The target is a 3'-5' exoribonuclease from an unclassified Niveibacterium.

Target sequence: MLVFIDTEFTSLTSAQLLSIGLVTEAGDRFYGEMTNVSIAACSDFVRPEVLPLLGLIPPTAEGSTHVVASALNKWLSSLAHVGLVIDFVGDLTLLDDLLGQRHPSIAAVVDAGPLASQSTFSDAQDRVWRAHANMRHHALIDAMALAEGWRALMSERAQQDS

Starting nanobody, numbered straight along the chain rather than by an antibody scheme: QVQLQESGGGLVQAGGSLRLSCAASGSVSSIYQTDWDRQAPGKQRELVATIILGRYTFYADSVKGRFTISRDNAKNTVYLQMNSLKPEDTAVYYCNARRYSAEGSLLEYWGQGTQVTVSS

Here is the predicted structure of the unmutated complex.
């Protein structure tokens, strides 16, 4: 089962997780929002671009690190043989930090970064953001955009076989 | 419209080696993942190995260090190299492929299986 991830966090130099989004290739989703974060730790980019998007979509889990980690652990444990799809290694680091380990359901890590430069992939991401009030930098919407970029690229390859 | 043809099964003595092949035909360029599963008599089918985009691999703990999954892109064929075979590896081995249709639907295909028998 492929699972597409995005995280939002306070800054690159002292990252604290703000939110986390995961979407399966079947369309199941997890969305977590942290409530124990420091606004003062947020970068000049994060304050205007990320923080206003929190609270706009009801989360699967909301609370302290422990509350969100517990819910995410249960959600991942319901899946088997997860291929985690990332486009930024920091998403994996923040996931592992949140859970305290590499989750046992995660069997492989797939780097989609090289694929995201292809216009079919990036155009599909743009369509997702436009369809969701241009909510780029929302962890759930960005995870959905990553999943749609993957699906669009693989579907284009299928069309070339016909 | 993918067809999978497994081959390379047979009888081998413990400690021996086999290489299984899964040859794909049809809409093959959209296949992003191939798995090898196995099923022994009276047991549930279990995942053995996975390859994603021809390079990201996973192995069940029971086969790590003995089995290797790989892909030959020119032949559209996925291999399972099985070394240091044990009687416990006796099963029917199935390949599975995942792709998207041109319309974006997720599709899954199974081969017919190939028997592997490891004698003591």
């Amino acid at each position: 089962m492929l699972v597409f991830i995005d995280t939002e966090f306070t800054s690159l130099t002292s990252a604290q997780l703000l939110s986390i989004g995961l979407v399966t290739e079947a369309g199941d989703r997890f969305y977590g929002e942290m409530t124990n974060v420091s606004i003062a730790a947020c970068s000049d980019f994060v304050r205007p671009e990320v923080l206003p998007l929190l609270g706009l979509i009801p989360p699967t889990a909301e609370g302290s690190t422990h509350v969100v980690a517990s819910a995410l652990n249960k959600w991942l444990s319901s899946l088997a043989h997860v291929g985690l799809v990332i486009d930024f290694v920091g998403d994996l680091t923040l996931l592992d930090d949140l859970l305290g380990q590499r989750h046992p359901s995660i069997a492989a890590v797939v780097d989609a970064g090289p694929l995201a430069s292809q216009s079919t992939f990036s155009d599909a991401q743009d369509r997702v953001w436009r369809a969701h009030a241009n909510m780029r930098h929302h962890a759930l919407i960005d995870a959905m955009a990553l999943a749609e970029g993957w699906r669009a690229l693989m579907s284009e390859r299928a069309q070339q076989d016909s | 419209q993918v067809q999978l043809q497994e081959s390379g099964g047979g009888l081998v003595q413990a400690g021996g080696s086999l290489r299984l092949s899964c040859a794909a035909s049809g809409s093959v360029s959209s296949i992003y993942q191939t798995d090898w599963d196995r099923q022994a008599p009276g047991k549930q089918r279990e995942l053995v190995a996975t390859i994603i985009l021809g390079r990201y691999t996973f192995y069940a703990d029971s086969v790590k260090g003995r089995f290797t999954i790989s892909r030959d892109n020119a032949k559209n064929t996925v291999y399972l190299q099985m070394n240091s075979l044990k009687p416990e590896d006796t099963a029917v081995y199935y390949c599975n492929a995942r792709r998207y249709s041109a319309e974006g639907s997720l599709l899954e295909y199974w081969g017919q299986g190939t028997q592997v028998t490891v004698s003591s």

Every structure and outcome we discuss comes from computer prediction, not from measurement.

## Design 1: S30D

We begin in the binder's CDR1, where Ser30 rests against the target's Arg157 and Ala158, and make S30D. This variant is predicted to bind far less strongly than the starting nanobody, our template. It has no reliable bound model. An acid beside an arginine sounds attractive, but there may be too little room here for aspartate.

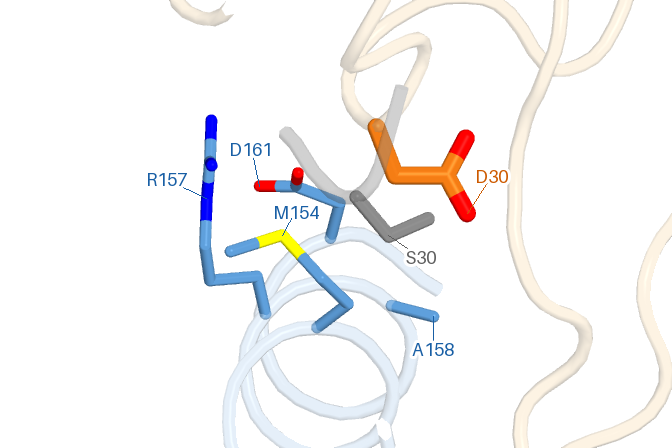
S30D near target Met154, Arg157, Ala158 and Asp161, with the old side chain gray, the new one orange and the target's residues blue. Dashes in these pictures mark polar contacts in a single prediction; the description keeps to bonds found in a majority of the models.

## Design 2: S27N and Y100W

The binder's Ser27 touches target Asp161. Its Tyr100, in CDR3, hydrogen-bonds to target Glu25 and lies against Trp150, Arg151 and Met154. Together, S27N and Y100W are predicted to make a much poorer binder than the template. The complex cannot be modelled with confidence. Both side chains grow, and tryptophan lacks tyrosine's hydroxyl, but we cannot separate their effects.

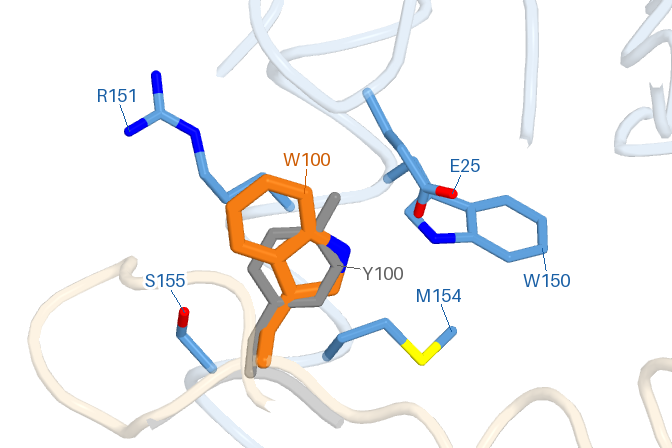
Y100W with target Glu25, Trp150, Arg151, Met154 and Ser155.

## Design 3: R55G and L107E

Next come R55G in CDR2 and L107E in CDR3, replacing binder residues that have no consistent contact with the target. The comparison comes out in favor of the pair, with better predicted binding, and this becomes the template.

Neither new residue settles against the target. Elsewhere, binder Leu53 gains contact with target Met154, while hydrogen bonds are lost from binder Ser29 to the target's Arg157 backbone and from binder Tyr100 to target Glu25. The loops may be shifting, but these contacts do not explain the gain, and neither mutation can claim it alone.

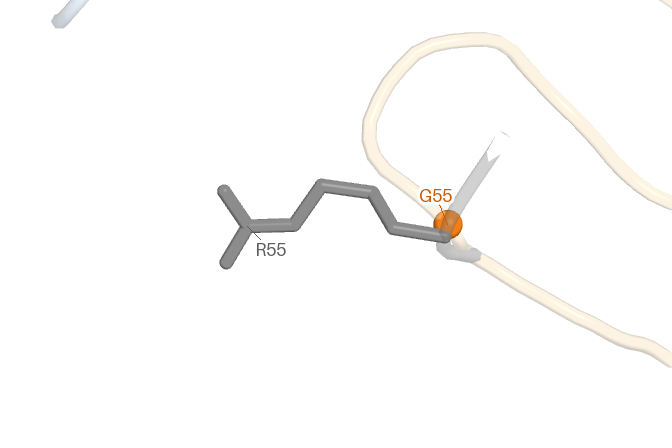
R55G, with no target residue near enough to draw.

## Design 4: A102F

Binder Ala102, in CDR3, sits against the target's helical Ala158 and Gln159, and its backbone hydrogen-bonds to Gln159. With A102F, predicted affinity falls far below the template's. No convincing complex emerges, perhaps because a phenyl ring cannot fit where a methyl group lies so close to the helix.

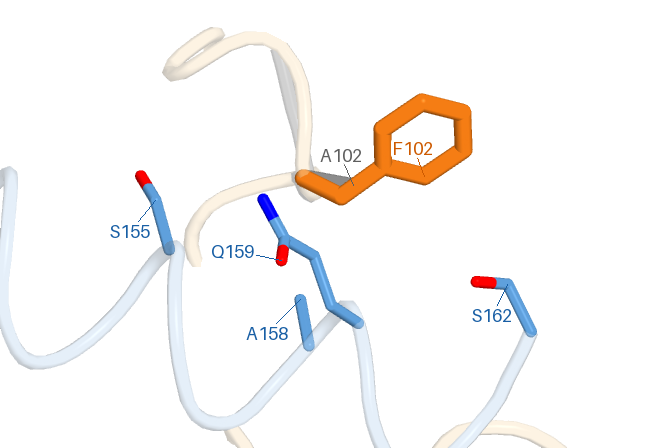
A102F beside target Ser155, Ala158, Gln159 and Ser162.

## Design 5: Y100Q and G104A

In the template, binder Tyr100 leans on target Arg151 and Met154, while binder Gly104 just grazes target Arg151 and Ser155. Combining Y100Q and G104A seems, in the prediction, to strongly disfavor complex formation. The binder's placement becomes uncertain. Glutamine gives up a broad aromatic surface, and alanine restricts a flexible backbone, so either could be responsible.

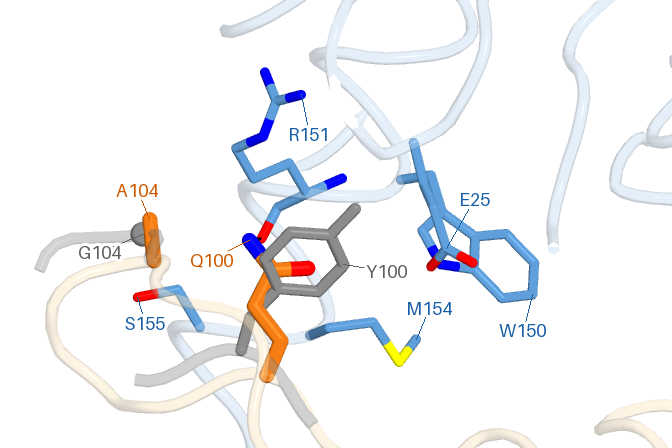
Y100Q and G104A with target Glu25, Trp150, Arg151, Met154 and Ser155.

## Design 6: S101W

Binder Ser101 uses its backbone to hydrogen-bond with target Ser155. The S101W variant shows much poorer predicted binding and has no dependable bound structure. Tryptophan could in principle make the same backbone bond, so its bulk may be keeping the loop from approaching the helix.

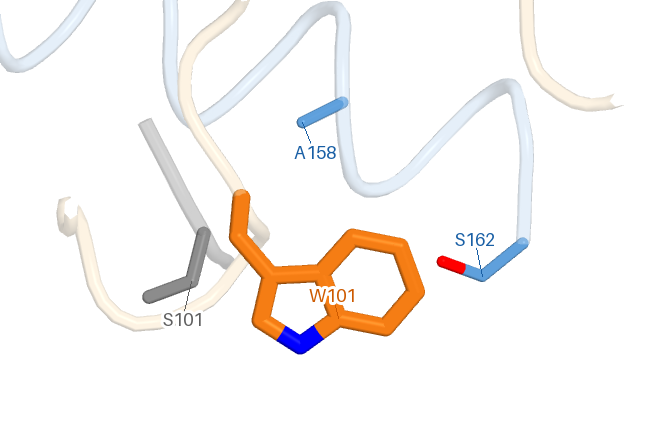
S101W near target Ala158 and Ser162.

## Design 7: A102N

We return to binder Ala102, nestled against target Ala158 and Gln159, with A102N. This variant is expected to bind far less strongly than the template. We get no trustworthy picture of the complex. Asparagine is polar and smaller than phenylalanine, yet it too outgrows alanine, which points toward limited space.

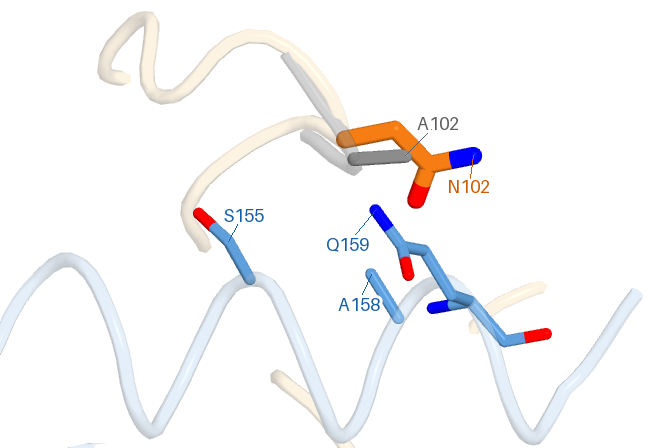
A102N beside target Ser155, Ala158 and Gln159.

## Design 8: A102I

A102I offers a branched hydrocarbon in place of the binder alanine that meets target Ala158 and Gln159. Against the template, it is predicted to leave a much poorer binder, again with no settled binding position. Aromatic, polar and aliphatic replacements all fare alike, so size is the likeliest common cause.

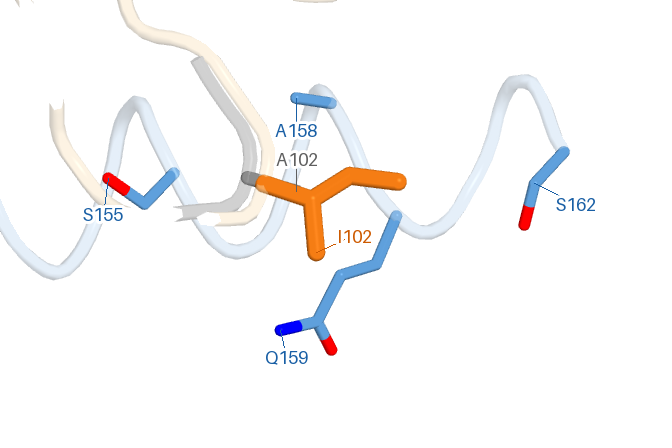
A102I beside target Ser155, Ala158, Gln159 and Ser162.

## Design 9: E108D

Binder Glu108, in CDR3, has no lasting contact with the target, and E108D shortens it while keeping its charge. Set against the template, the variant ranks better in predicted binding, so we carry it forward.

Asp108 also makes no regular contact, but hydrogen bonds appear elsewhere. Binder Ser29 regains the backbone of target Arg157, binder Tyr100 reaches the backbone of target Glu25, and the backbone of binder Gly104 bonds to target Arg151. The shorter side chain may help indirectly, by changing how the loop sits.

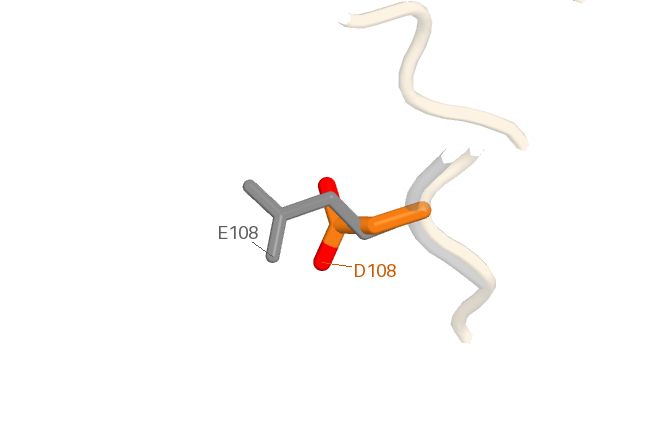
E108D, with no target residue within drawing range.

## Design 10: S30N and Y32W

Binder Ser30 adjoins target Arg157 and Ala158. Binder Tyr32 covers the target's hydrophobic Leu2, Trp150 and Met154 and hydrogen-bonds to its Glu25. With S30N and Y32W, expected affinity is greatly diminished, and no bound arrangement is credible. Asparagine may crowd the helix, or tryptophan may spoil tyrosine's combination of packing and hydrogen bonding; this design cannot tell us which.

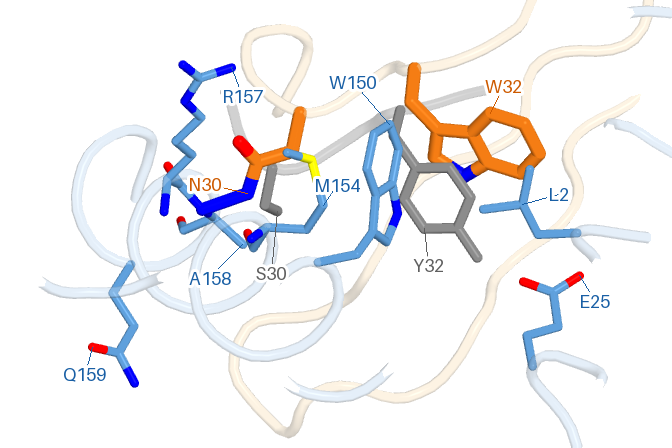
Y32W and S30N with target Leu2, Glu25, Trp150, Met154, Arg157, Ala158 and Gln159.

## Design 11: S27R

In the current template, binder Ser27 hydrogen-bonds to target Asp161. Relative to that, S27R is predicted to strongly disfavor the complex.

Arg27 touches Asp161, but the hydrogen bond is gone and no salt bridge replaces it. Binder Ser29 gains a backbone hydrogen bond to target Arg157, while binder Tyr100 loses its bond to the target's Glu25 backbone. Opposite charges are apparently not enough: serine's short reach may suit the geometry better.

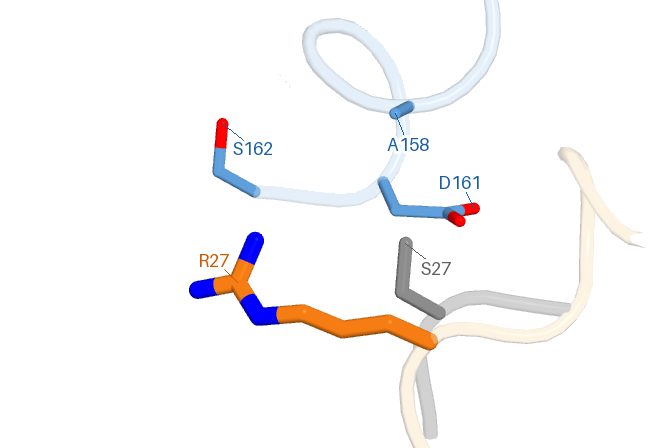
S27R near target Ala158, Asp161 and Ser162.

## Design 12: S30N and Y56F

Now S30N, at the binder serine beside target Arg157 and Ala158, is paired with Y56F in CDR2. Binder Tyr56 lies along target strand residues Val109 and Val110 and hydrogen-bonds to the backbone of Asp111. The variant shows far poorer modelled binding, and its position on the target is unresolved. Losing the tyrosine hydroxyl could matter, but S30N is shared with Design 10, so we cannot pin the result on Y56F.

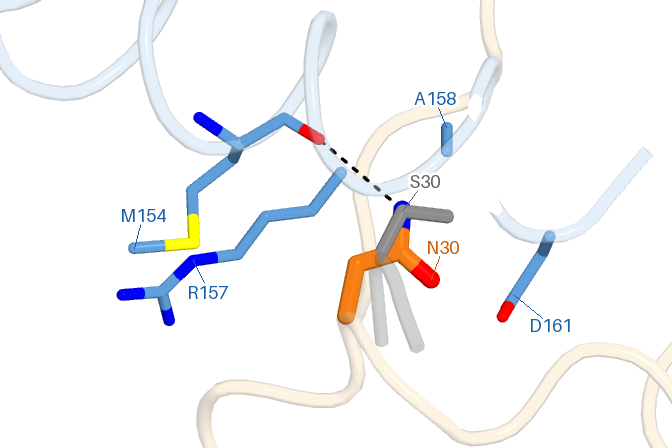
S30N near target Met154, Arg157, Ala158 and Asp161.

## Design 13: F58L

Binder Phe58, in CDR2, contacts the target's loop residues His81 and Ala107. The F58L variant is predicted to bind less strongly than the template. Leu58 keeps Ala107 but loses His81, suggesting that the ring provides reach and a flat surface that leucine cannot match.

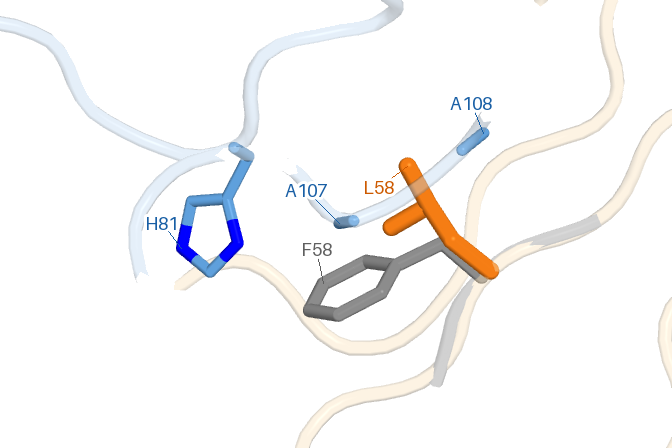
F58L with target His81, Ala107 and Ala108.

## Design 14: S27T

S27T adds a methyl group to the binder serine that hydrogen-bonds with target Asp161. We predict a much poorer binder than the template. Thr27 still touches Asp161 but, like arginine, loses the hydrogen bond. Its branch may prevent the hydroxyl from pointing the right way.

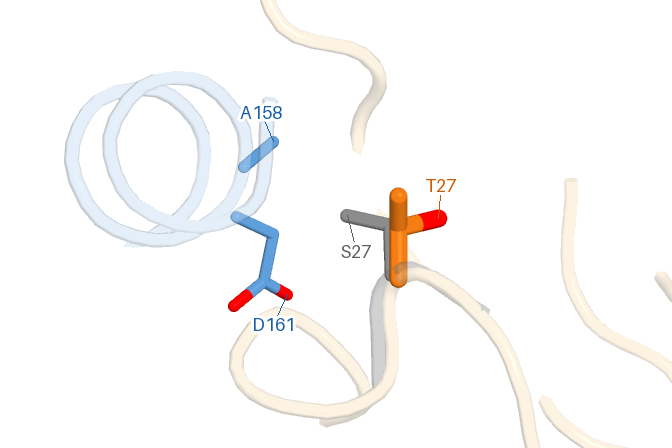
S27T near target Ala158 and Asp161.

## Design 15: S30V

S30V puts a nonpolar branch on the binder where Ser30 meets target Arg157 and Ala158. Its predicted binding comes out far worse than the template's, with no firm model of the complex. Alongside aspartate and the designs containing asparagine, this suggests a tight site that suits serine's small size, and perhaps its hydroxyl.

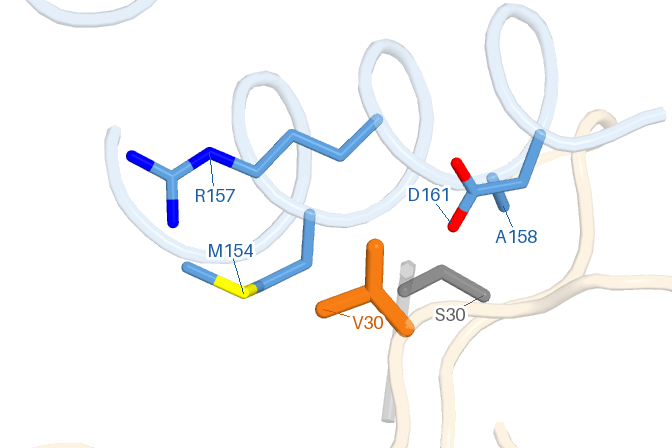
S30V near target Met154, Arg157, Ala158 and Asp161.

## Design 16: S105Y

Binder Ser105, in CDR3, makes no persistent target contact. With S105Y, predicted affinity is greatly improved over the template, and we keep the mutation.

Tyr105 has no stable contact of its own. Instead, binder Phe58 gains target Ala108, and binder Leu106 gains target Ala26. The ring may steady the loop, although these additions do not clearly account for so large a change.

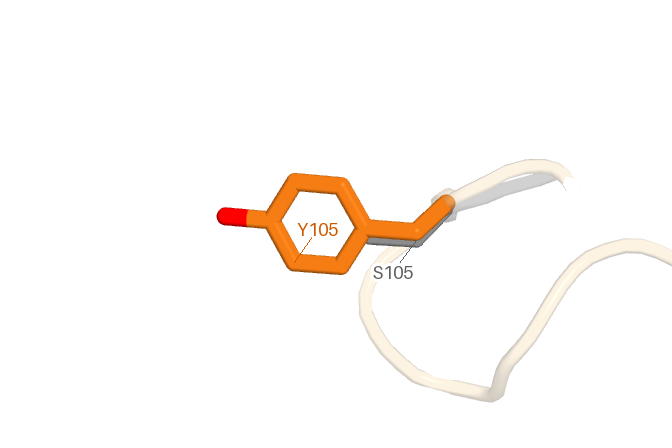
S105Y, with no target residue close enough to show.

## What this target wants

The best design carries R55G, S105Y, L107E and E108D. It has a confidently modelled interface and is predicted to bind far better than the start.

Final sequence: QVQLQESGGGLVQAGGSLRLSCAASGSVSSIYQTDWDRQAPGKQRELVATIILGGYTFYADSVKGRFTISRDNAKNTVYLQMNSLKPEDTAVYYCNARRYSAEGYLEDYWGQGTQVTVSS

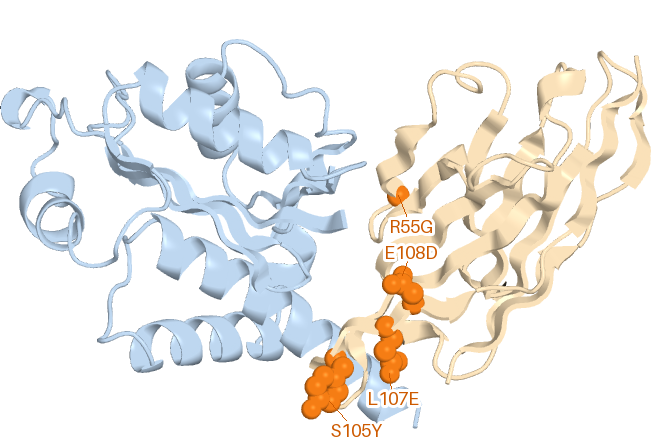
The whole final complex, with the target pale blue, the binder pale orange and the side chains that differ from the start as orange spheres.

The predictions favor small binder residues along the target helix from Ser155 to Asp161: serine at 27, 30 and 101, and alanine at 102. Binder Ser27, Val28 and Ser29 hydrogen-bond to target Asp161, while the backbones of binder Ser101, Ala102 and Gly104 bond to target Ser155, Gln159 and Arg151, respectively.

The target's hydrophobic surface around Leu2, Val110, Trp150 and Met154 is covered by the binder's Tyr32, Ile52, Leu53, Tyr56 and Tyr100. Those tyrosines also hydrogen-bond to target Glu25 or the Asp111 backbone, and binder Arg98 forms a salt bridge with Glu25. Keeping the tyrosines looks prudent, though each is changed only alongside another mutation. At binder position 58, the predictions prefer phenylalanine, which reaches target His81, over leucine.

So the models advise against adding bulk next to the helix, even a single methyl group, or trusting opposite charges to pair. They favor preserving the contacting residues and varying nearby loop positions, here with Gly55 and Glu107 together, Asp108 and Tyr105, none of which steadily touches the target.